# Editing a nanobody against the RelE toxin

The target is RelE, the toxin of an addiction module (a toxin–antitoxin pair) from an unclassified Bacteroides. The site combines an exposed strand near its N terminus with the neighbouring loop and helices.

Target sequence: MIRRIIFHKHHFLEFYQNLDSEVQEKIEYVFYIIRNSEIIPSKFFKSLEGAEGLYEIRIQFSNNIFRIFCFFDEDHIVILLHGLQKKSQKLLKKEIIKAAYLRQEYYREKGIKKS

Starting nanobody, 126 residues: QVQLQESGGGLVQAGGSLRLSCAASGGTFRLGAMAWFRQAPGKAREFAAGISIGGGDTDYEDSVKGRFTISRDNAKNTMYLQMNSLKPEDTAVYYCAAGLSDLGSDAGDPNNWAYWGKGTQVTVSS

Here is the predicted structure of the unmutated complex.
């Protein structure tokens, strides 16, 4: 295991719990890849253009695309922020802004605890 | 899907020891962490100890530090809680929990844990 995946609060878990079991299984497979593979295949993991340091985990099941926004706190710690199912490009921009806000929240809370 | 089964609870005198086990089955490759919560009569379910599966990082509630040791056998998908120097206030139902997230700063929130066992009773007599 070469990476850790940590959920920031429970936004992702709330999203995850409402998904069909087959989608849940694909997400868990991709998490296994992220935790254990030196190179994460780009079909599962991409940087977000115009959002420095943010990434998306992508899961495709049938005609549906699921996206999980995340970032690296350290080289090997992946912080999951929230997930969504396929959206219009306009709504996707709103969800990226939400992900950036959640990352700021993560660091604010970490600074309080660590100081 | 993931199923958790606790064992090892029982009655013990104050100062004694018990070892709890939690066997996990059904898709355990998906787990990032496991934990023990406990619920004393009339109280909320509270975090006692947790362990990250991949890194072995551990966390303990202050009242059990130095007395309880959490460990895991990866080959058996089994988590253990060695409880030493038991006190009457350790009396509770102990629950195994498992989550998709690795162990983080909000491990104490029961809502962050996706899978739960049915619990095992630990009773510490004076």
């Amino acid at each position: 295991m070469i990476r850790r995946i940590i959920f920031h609060k429970h936004h992702f878990l709330e999203f995850y719990q409402n998904l069909d079991s087959e989608v849940q299984e694909k997400i868990e497979y991709v998490f296994y890849i992220i935790r254990n593979s030196e190179i994460i295949p780009s079909k599962f993991f991409k940087s977000l253009e115009g959002a420095e340091g943010l990434y998306e985990i992508r899961i495709q099941f049938s005609n549906n695309i699921f996206r999980i926004f995340c970032f690296f706190d350290e080289d090997h710690i992946v912080i999951l922020l929230h997930g969504l199912q396929k959206k219009s490009q306009k709504l996707l921009k709103k969800e990226i802004i939400k992900a950036a806000y959640l990352r700021q929240e993560y660091y604010r809370e970490k600074g309080i605890k660590k100081s | 899907q993931v199923q958790l089964q606790e064992s090892g609870g029982g009655l013990v005198q104050a100062g004694g020891s018990l070892r709890l086990s939690c066997a996990a089955s059904g898709g355990t490759f998906r787990l990032g962490a496991m934990a023990w919560f406990r619920q004393a009569p009339g109280k909320a379910r509270e975090f006692a100890a947790g362990i990250s599966i991949g890194g072995g990082d551990t966390d303990y509630e202050d009242s059990v530090k130095g007395r309880f040791t959490i460990s895991r056998d990866n080959a058996k998908n089994t988590m253990y809680l060695q409880m030493n120097s038991l006190k009457p206030e350790d009396t509770a139902v102990y629950y195994c929990a498992a989550g998709l997230s690795d162990l983080g700063s909000d491990a104490g929130d029961p809502n962050n844990w996706a899978y739960w066992g049915k619990g095992t009773q630990v009773t510490v007599s004076s």

All structures and binding changes here come from computational prediction, not measurement. Residues are numbered sequentially along each chain, without an antibody numbering scheme.

At the start, the binder's third variable loop, CDR3, supplies most of the interface, with L100, S101 and D102 lying by the target strand and R35. In CDR1, F29 and R30 meet target E28, and in CDR2, D57 forms a salt bridge with target R4. Each candidate is compared with the baseline, the best design up to that point.

## CDR3 along the target strand

The first candidate changes S to G at position 101. Our calculations indicate that this disfavors complex formation. The serine rests against target F7 and hydrogen bonds to its backbone, whereas glycine only grazes target I5, F7 and R35. Losing the hydroxyl probably removes an anchor, and glycine may also loosen the loop.

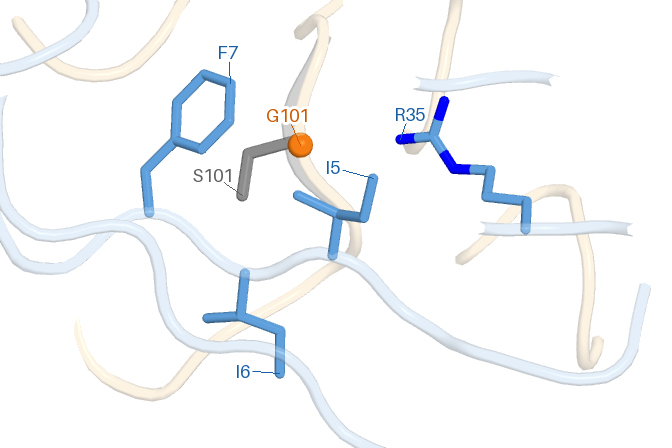
S to G at position 101, with the old side chain in gray, the new residue in orange and target I5, I6, F7 and R35 in blue. These views use one predicted model apiece and draw its polar contacts as dashes; a bond that most other predictions lack is treated as absent in the text.

For S to N at position 101, the computed verdict is detrimental. Asparagine still lies against target F7 but makes no hydrogen bond to its backbone, and binder D102 loses its packing with target I5. Polarity alone seems insufficient, as the longer amide may hold its donor in the wrong place.

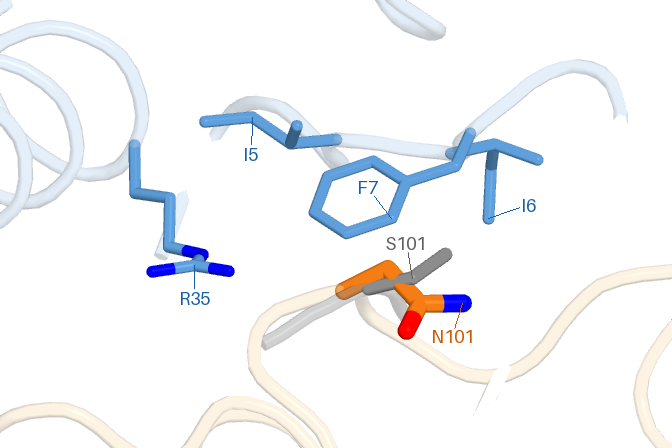
S to N at position 101, with target I5, I6, F7 and R35.

Further along CDR3, S to D at position 105 is predicted to be neutral for binding. Both residues sit against target K113. Aspartate could in principle pair with that lysine, but no salt bridge appears, and the baseline keeps its serine.

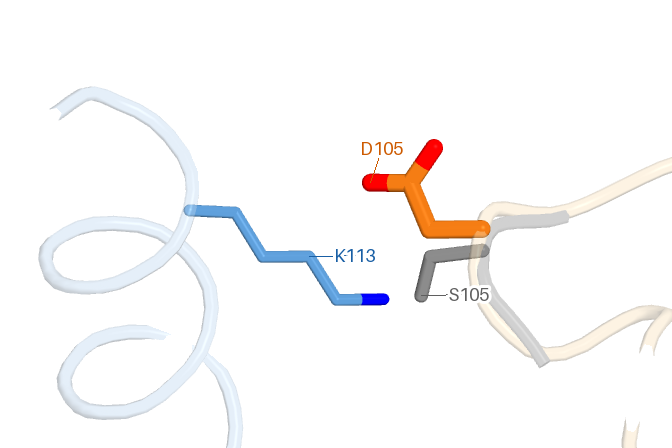
S to D at position 105, beside target K113.

Following S to I at position 101, predicted affinity decreases sharply relative to the baseline. The candidate cannot be placed reliably on the target, so its contacts are unknown. Isoleucine has no hydroxyl for the bond to target F7, and its branching near the backbone may crowd the strand.

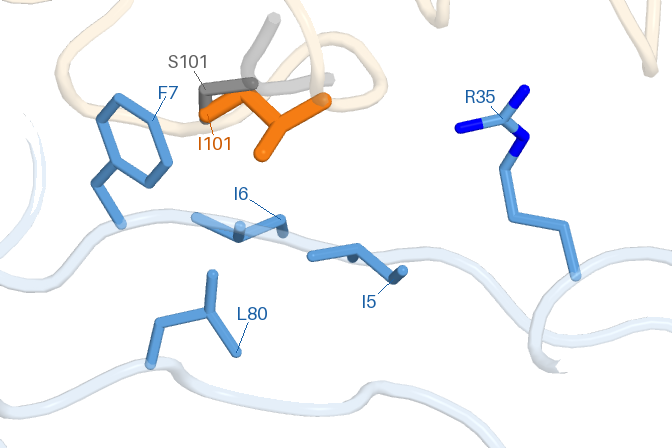
S to I at position 101, with target I5, I6, F7, R35 and L80.

Consider S to W at position 101, which worsens modelled binding. The indole reaches target I5, F7, F12 and L13, while binder L100 picks up target F31 and binder Y115 picks up target Y16. However, the hydrogen bond to target F7 disappears, binder D102 loses its packing and side-chain hydrogen bond with target I5, and binder R30 no longer leans on target E28. More hydrophobic contact apparently cannot pay for a poorer fit along the strand.

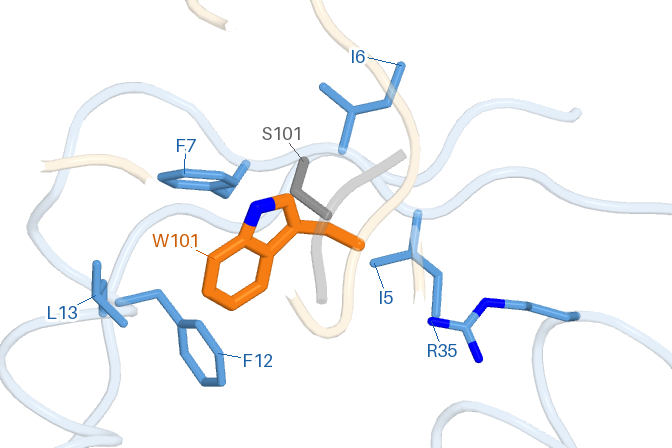
S to W at position 101, with target residues including I5, F7, F12 and L13.

The candidate with D to Q at position 102 is expected to lose a great deal of affinity. In the baseline, aspartate lies against target R4 and I5, bonds to the I5 backbone through both its main chain and its side chain, and forms a salt bridge with target R35. Glutamine yields no trustworthy model of the complex. Its missing charge and extra length are plausible causes.

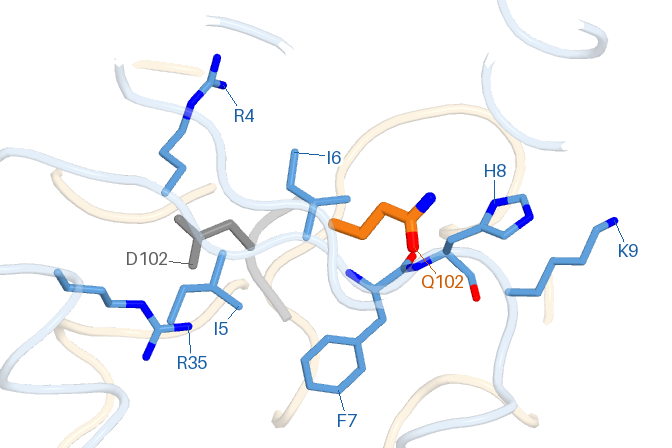
D to Q at position 102, overlaid on the baseline pose, with target R4 through K9 and R35.

## CDR1 and the end of CDR3 against the helices

Our calculations indicate that R to P at position 30, in CDR1, favors complex formation. The arginine's packing and salt bridge with target E28 give way to proline resting on target Y32. Its neighbours gain too: binder T28 hydrogen bonds to target E25, and binder F29 settles against target E25 and Y29. Proline restricts the backbone and may hold the loop in a shape that suits this helix. The edit enters the baseline.

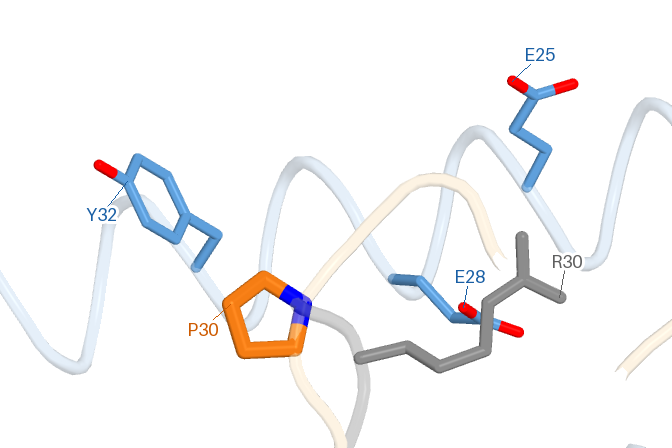
R to P at position 30, with target E25, E28 and Y32.

For A to I at position 114, late in CDR3, the predicted effect is inconsequential. Alanine only brushes target L13 and Q17, and isoleucine makes firmer contact with L13. Binder P30 gains contact with target E28 and a backbone hydrogen bond to target R35, but binder T28 and F29 lose their recent contacts with target E25 and Y29. Gains and losses seem to cancel, and alanine stays.

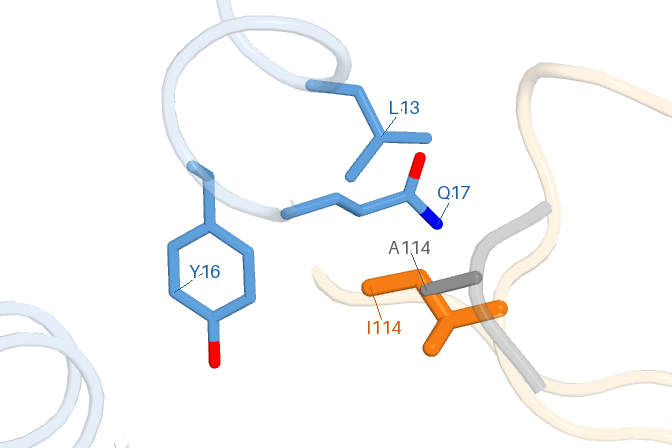
A to I at position 114, with target L13, Y16 and Q17.

## Around target R4 and the strand

In CDR3, D to N at position 102 is computed to be unfavorable for binding. Asparagine keeps the contact with target R4 and the main-chain pairing with target I5, and adds a side-chain bond to the I5 backbone that the current baseline lacks. It loses the packing with I5, though, and the salt bridge to target R35 becomes a hydrogen bond. The two side chains are nearly the same size, which points to the negative charge as what matters.

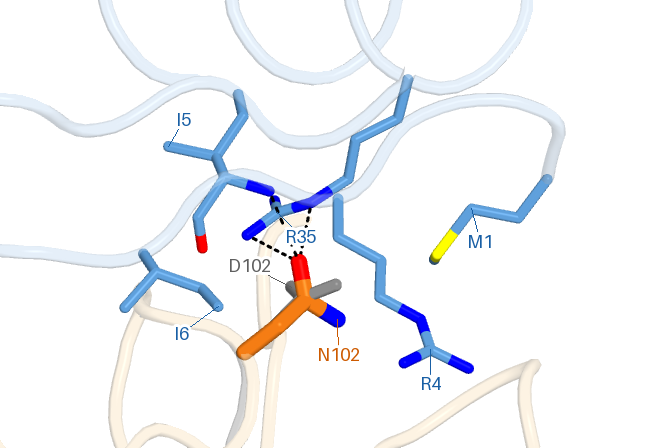
D to N at position 102, with target M1, R4, I5, I6 and R35.

After S to N at position 52, in CDR2, predicted affinity increases. Serine has no consistent contact with the target, while asparagine reaches target R4, and the backbone of binder G54 gains a hydrogen bond to the same arginine. The longer polar side chain may help CDR2 close around it. The baseline now carries P30 and N52.

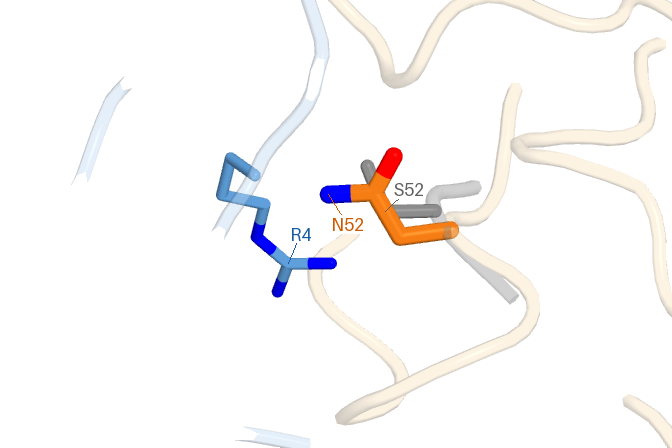
S to N at position 52, beside target R4.

Consider S to F at position 101, in CDR3, which greatly worsens predicted binding. The ring contacts target F7 without the serine's hydrogen bond. Binder D102 gains a bond to the backbone of target I5 but stops packing against that residue, binder N52 loses target R4, and binder D106 loses its bond to the backbone of target K9. The disturbance thus appears to spread well beyond the edited position.

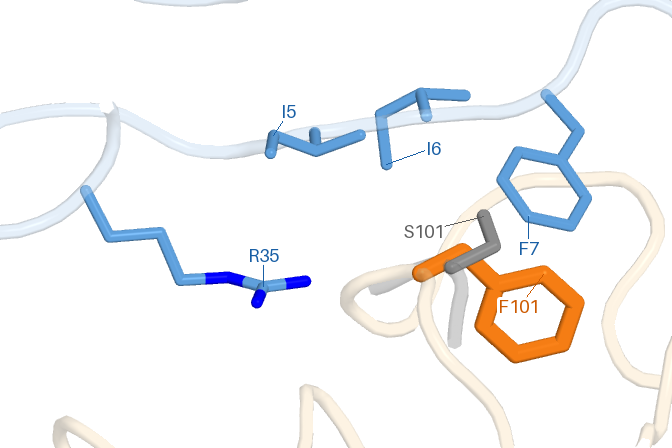
S to F at position 101, with target I5, I6, F7 and R35.

The candidate with D to Y at position 102 is expected to lose much of the baseline's affinity. Tyrosine keeps the main-chain pairing with target I5 and lies against target M1, R4 and I6, but it cannot replace the salt bridges that aspartate now makes with both R4 and R35. Binder Q1 also loses its hydrogen bond to target Q24, and binder T28 and F29 lose packing with target E25. New contacts from binder P30 to target R35 and binder L100 to target E28 do not compensate. As with glutamine and asparagine, the lost charge is a likely cause.

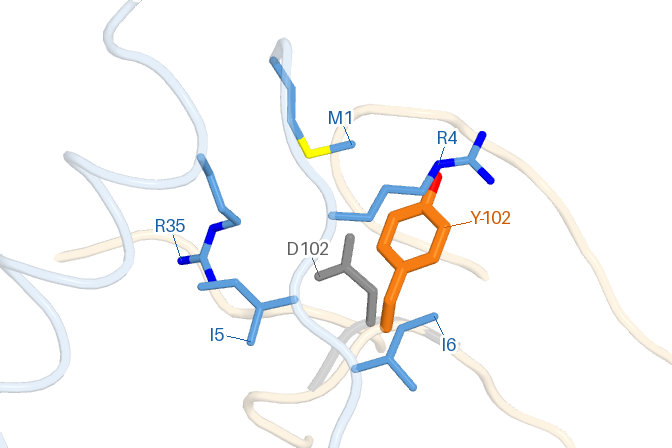
D to Y at position 102, with target M1, R4, I5, I6 and R35.

## The middle of CDR3

Our calculations indicate that S to P at position 105 favors complex formation. In this baseline the serine has no lasting target contact, and proline only skims target I6. Further along the loop, binder N112 gains a hydrogen bond to the backbone of target H10, while binder D106 comes near target E109, a potentially repulsive pairing. Since proline itself touches so little, the benefit probably comes through loop shape. P105 joins P30 and N52 in the baseline.

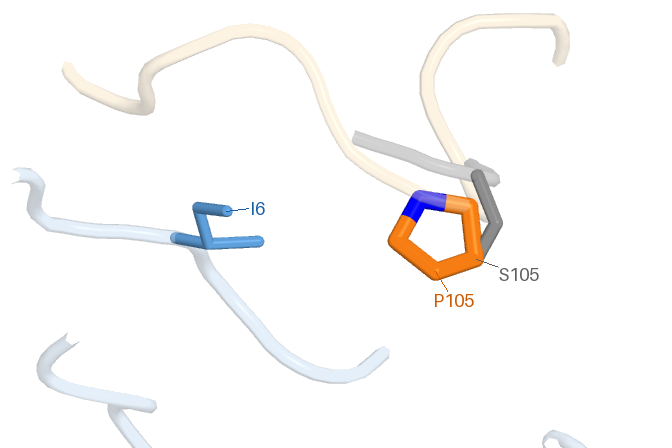
S to P at position 105, beside target I6.

For L to K at position 103, the computed verdict is detrimental. Either side chain makes only glancing contact with target I6, so the contacts do not explain the result. One possibility is that a positive charge is unwelcome so close to where binder D102 engages the target's arginines.

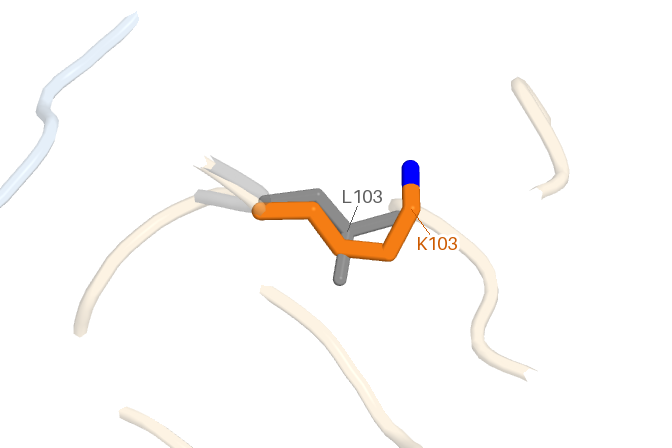
L to K at position 103, with no target residue near enough to draw.

## CDR1 and CDR3 beside target R35

In CDR1, G to K at position 32 is predicted to be unfavorable for binding. Glycine scarcely meets target R35, whereas lysine presses against it, bringing like charges together. Binder T28 and F29 lose their hold on target E25, although binder P30 gains contact with target E28 and binder A114 with target L13. Repulsion and added bulk could both contribute.

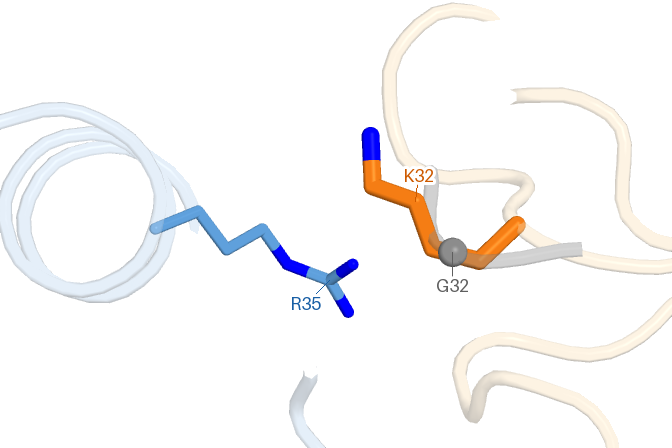
G to K at position 32, beside target R35.

Following L to V at position 100, in CDR3, modelled affinity decreases. Leucine fits among target F7, Y16, E28 and F31, with its backbone hydrogen bonded to target R35. Valine keeps that bond and the aromatic contacts but no longer reaches E28. Binder D102 gains a bond to the backbone of target I5, yet binder T28 loses packing with target E25, and binder F29 with target E25 and Y32. The shorter side chain may fill the pocket less well and shift how CDR1 sits.

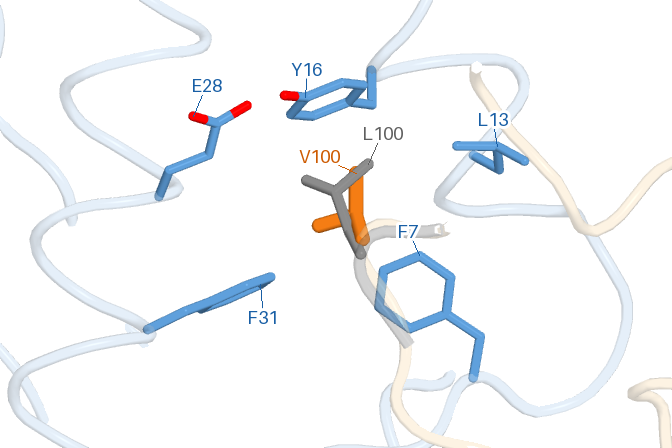
L to V at position 100, with target F7, L13, Y16, E28 and F31.

## The whole interface

The best design combines R to P at position 30, S to N at position 52 and S to P at position 105. It is predicted to bind far better than the starting nanobody, and its interface is modelled with confidence.

Final sequence: QVQLQESGGGLVQAGGSLRLSCAASGGTFPLGAMAWFRQAPGKAREFAAGINIGGGDTDYEDSVKGRFTISRDNAKNTMYLQMNSLKPEDTAVYYCAAGLSDLGPDAGDPNNWAYWGKGTQVTVSS

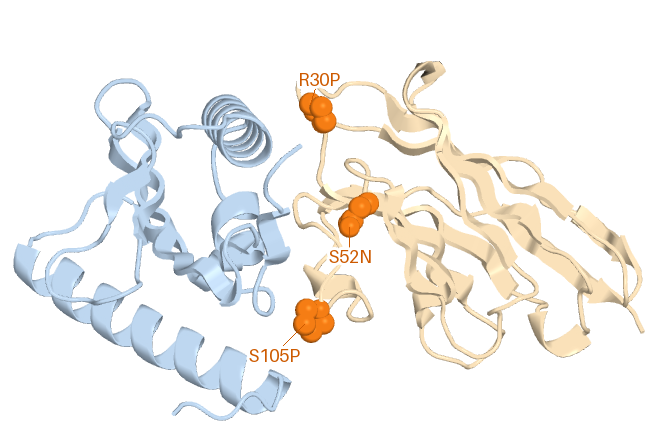
The final complex, with the target in pale blue, the binder in pale orange and the side chains that differ from the start as orange spheres.

The predictions favor an interface built on binder positions 100 to 102. Position 100 suits a hydrophobic side chain with leucine's reach, among target F7, Y16 and F31. Position 101 suits serine, whose hydroxyl bonds to the backbone of target F7 as no tested replacement does. Position 102 suits a short acid, pairing its main chain with target I5 and its charge with target R4 and R35.

Around this core, binder T28 offers a hydroxyl to target E25, binder F29 lays an aromatic ring on the same helix, and binder D57 pairs with target R4. Binder D106, N111 and N112 cover the target loop at K9 and H10. The predictions favor proline at positions 30 and 105, probably for loop shape, and asparagine at 52, although its contact with target R4 is not evident in the final model.

They disfavor replacing binder S101, removing the charge at 102, shortening L100, and placing lysine at 32 or 103. Extra hydrophobic contact alone brings no predicted gain at 101 or 114. The edits that help in these models leave the core residues intact and adjust the loops around them.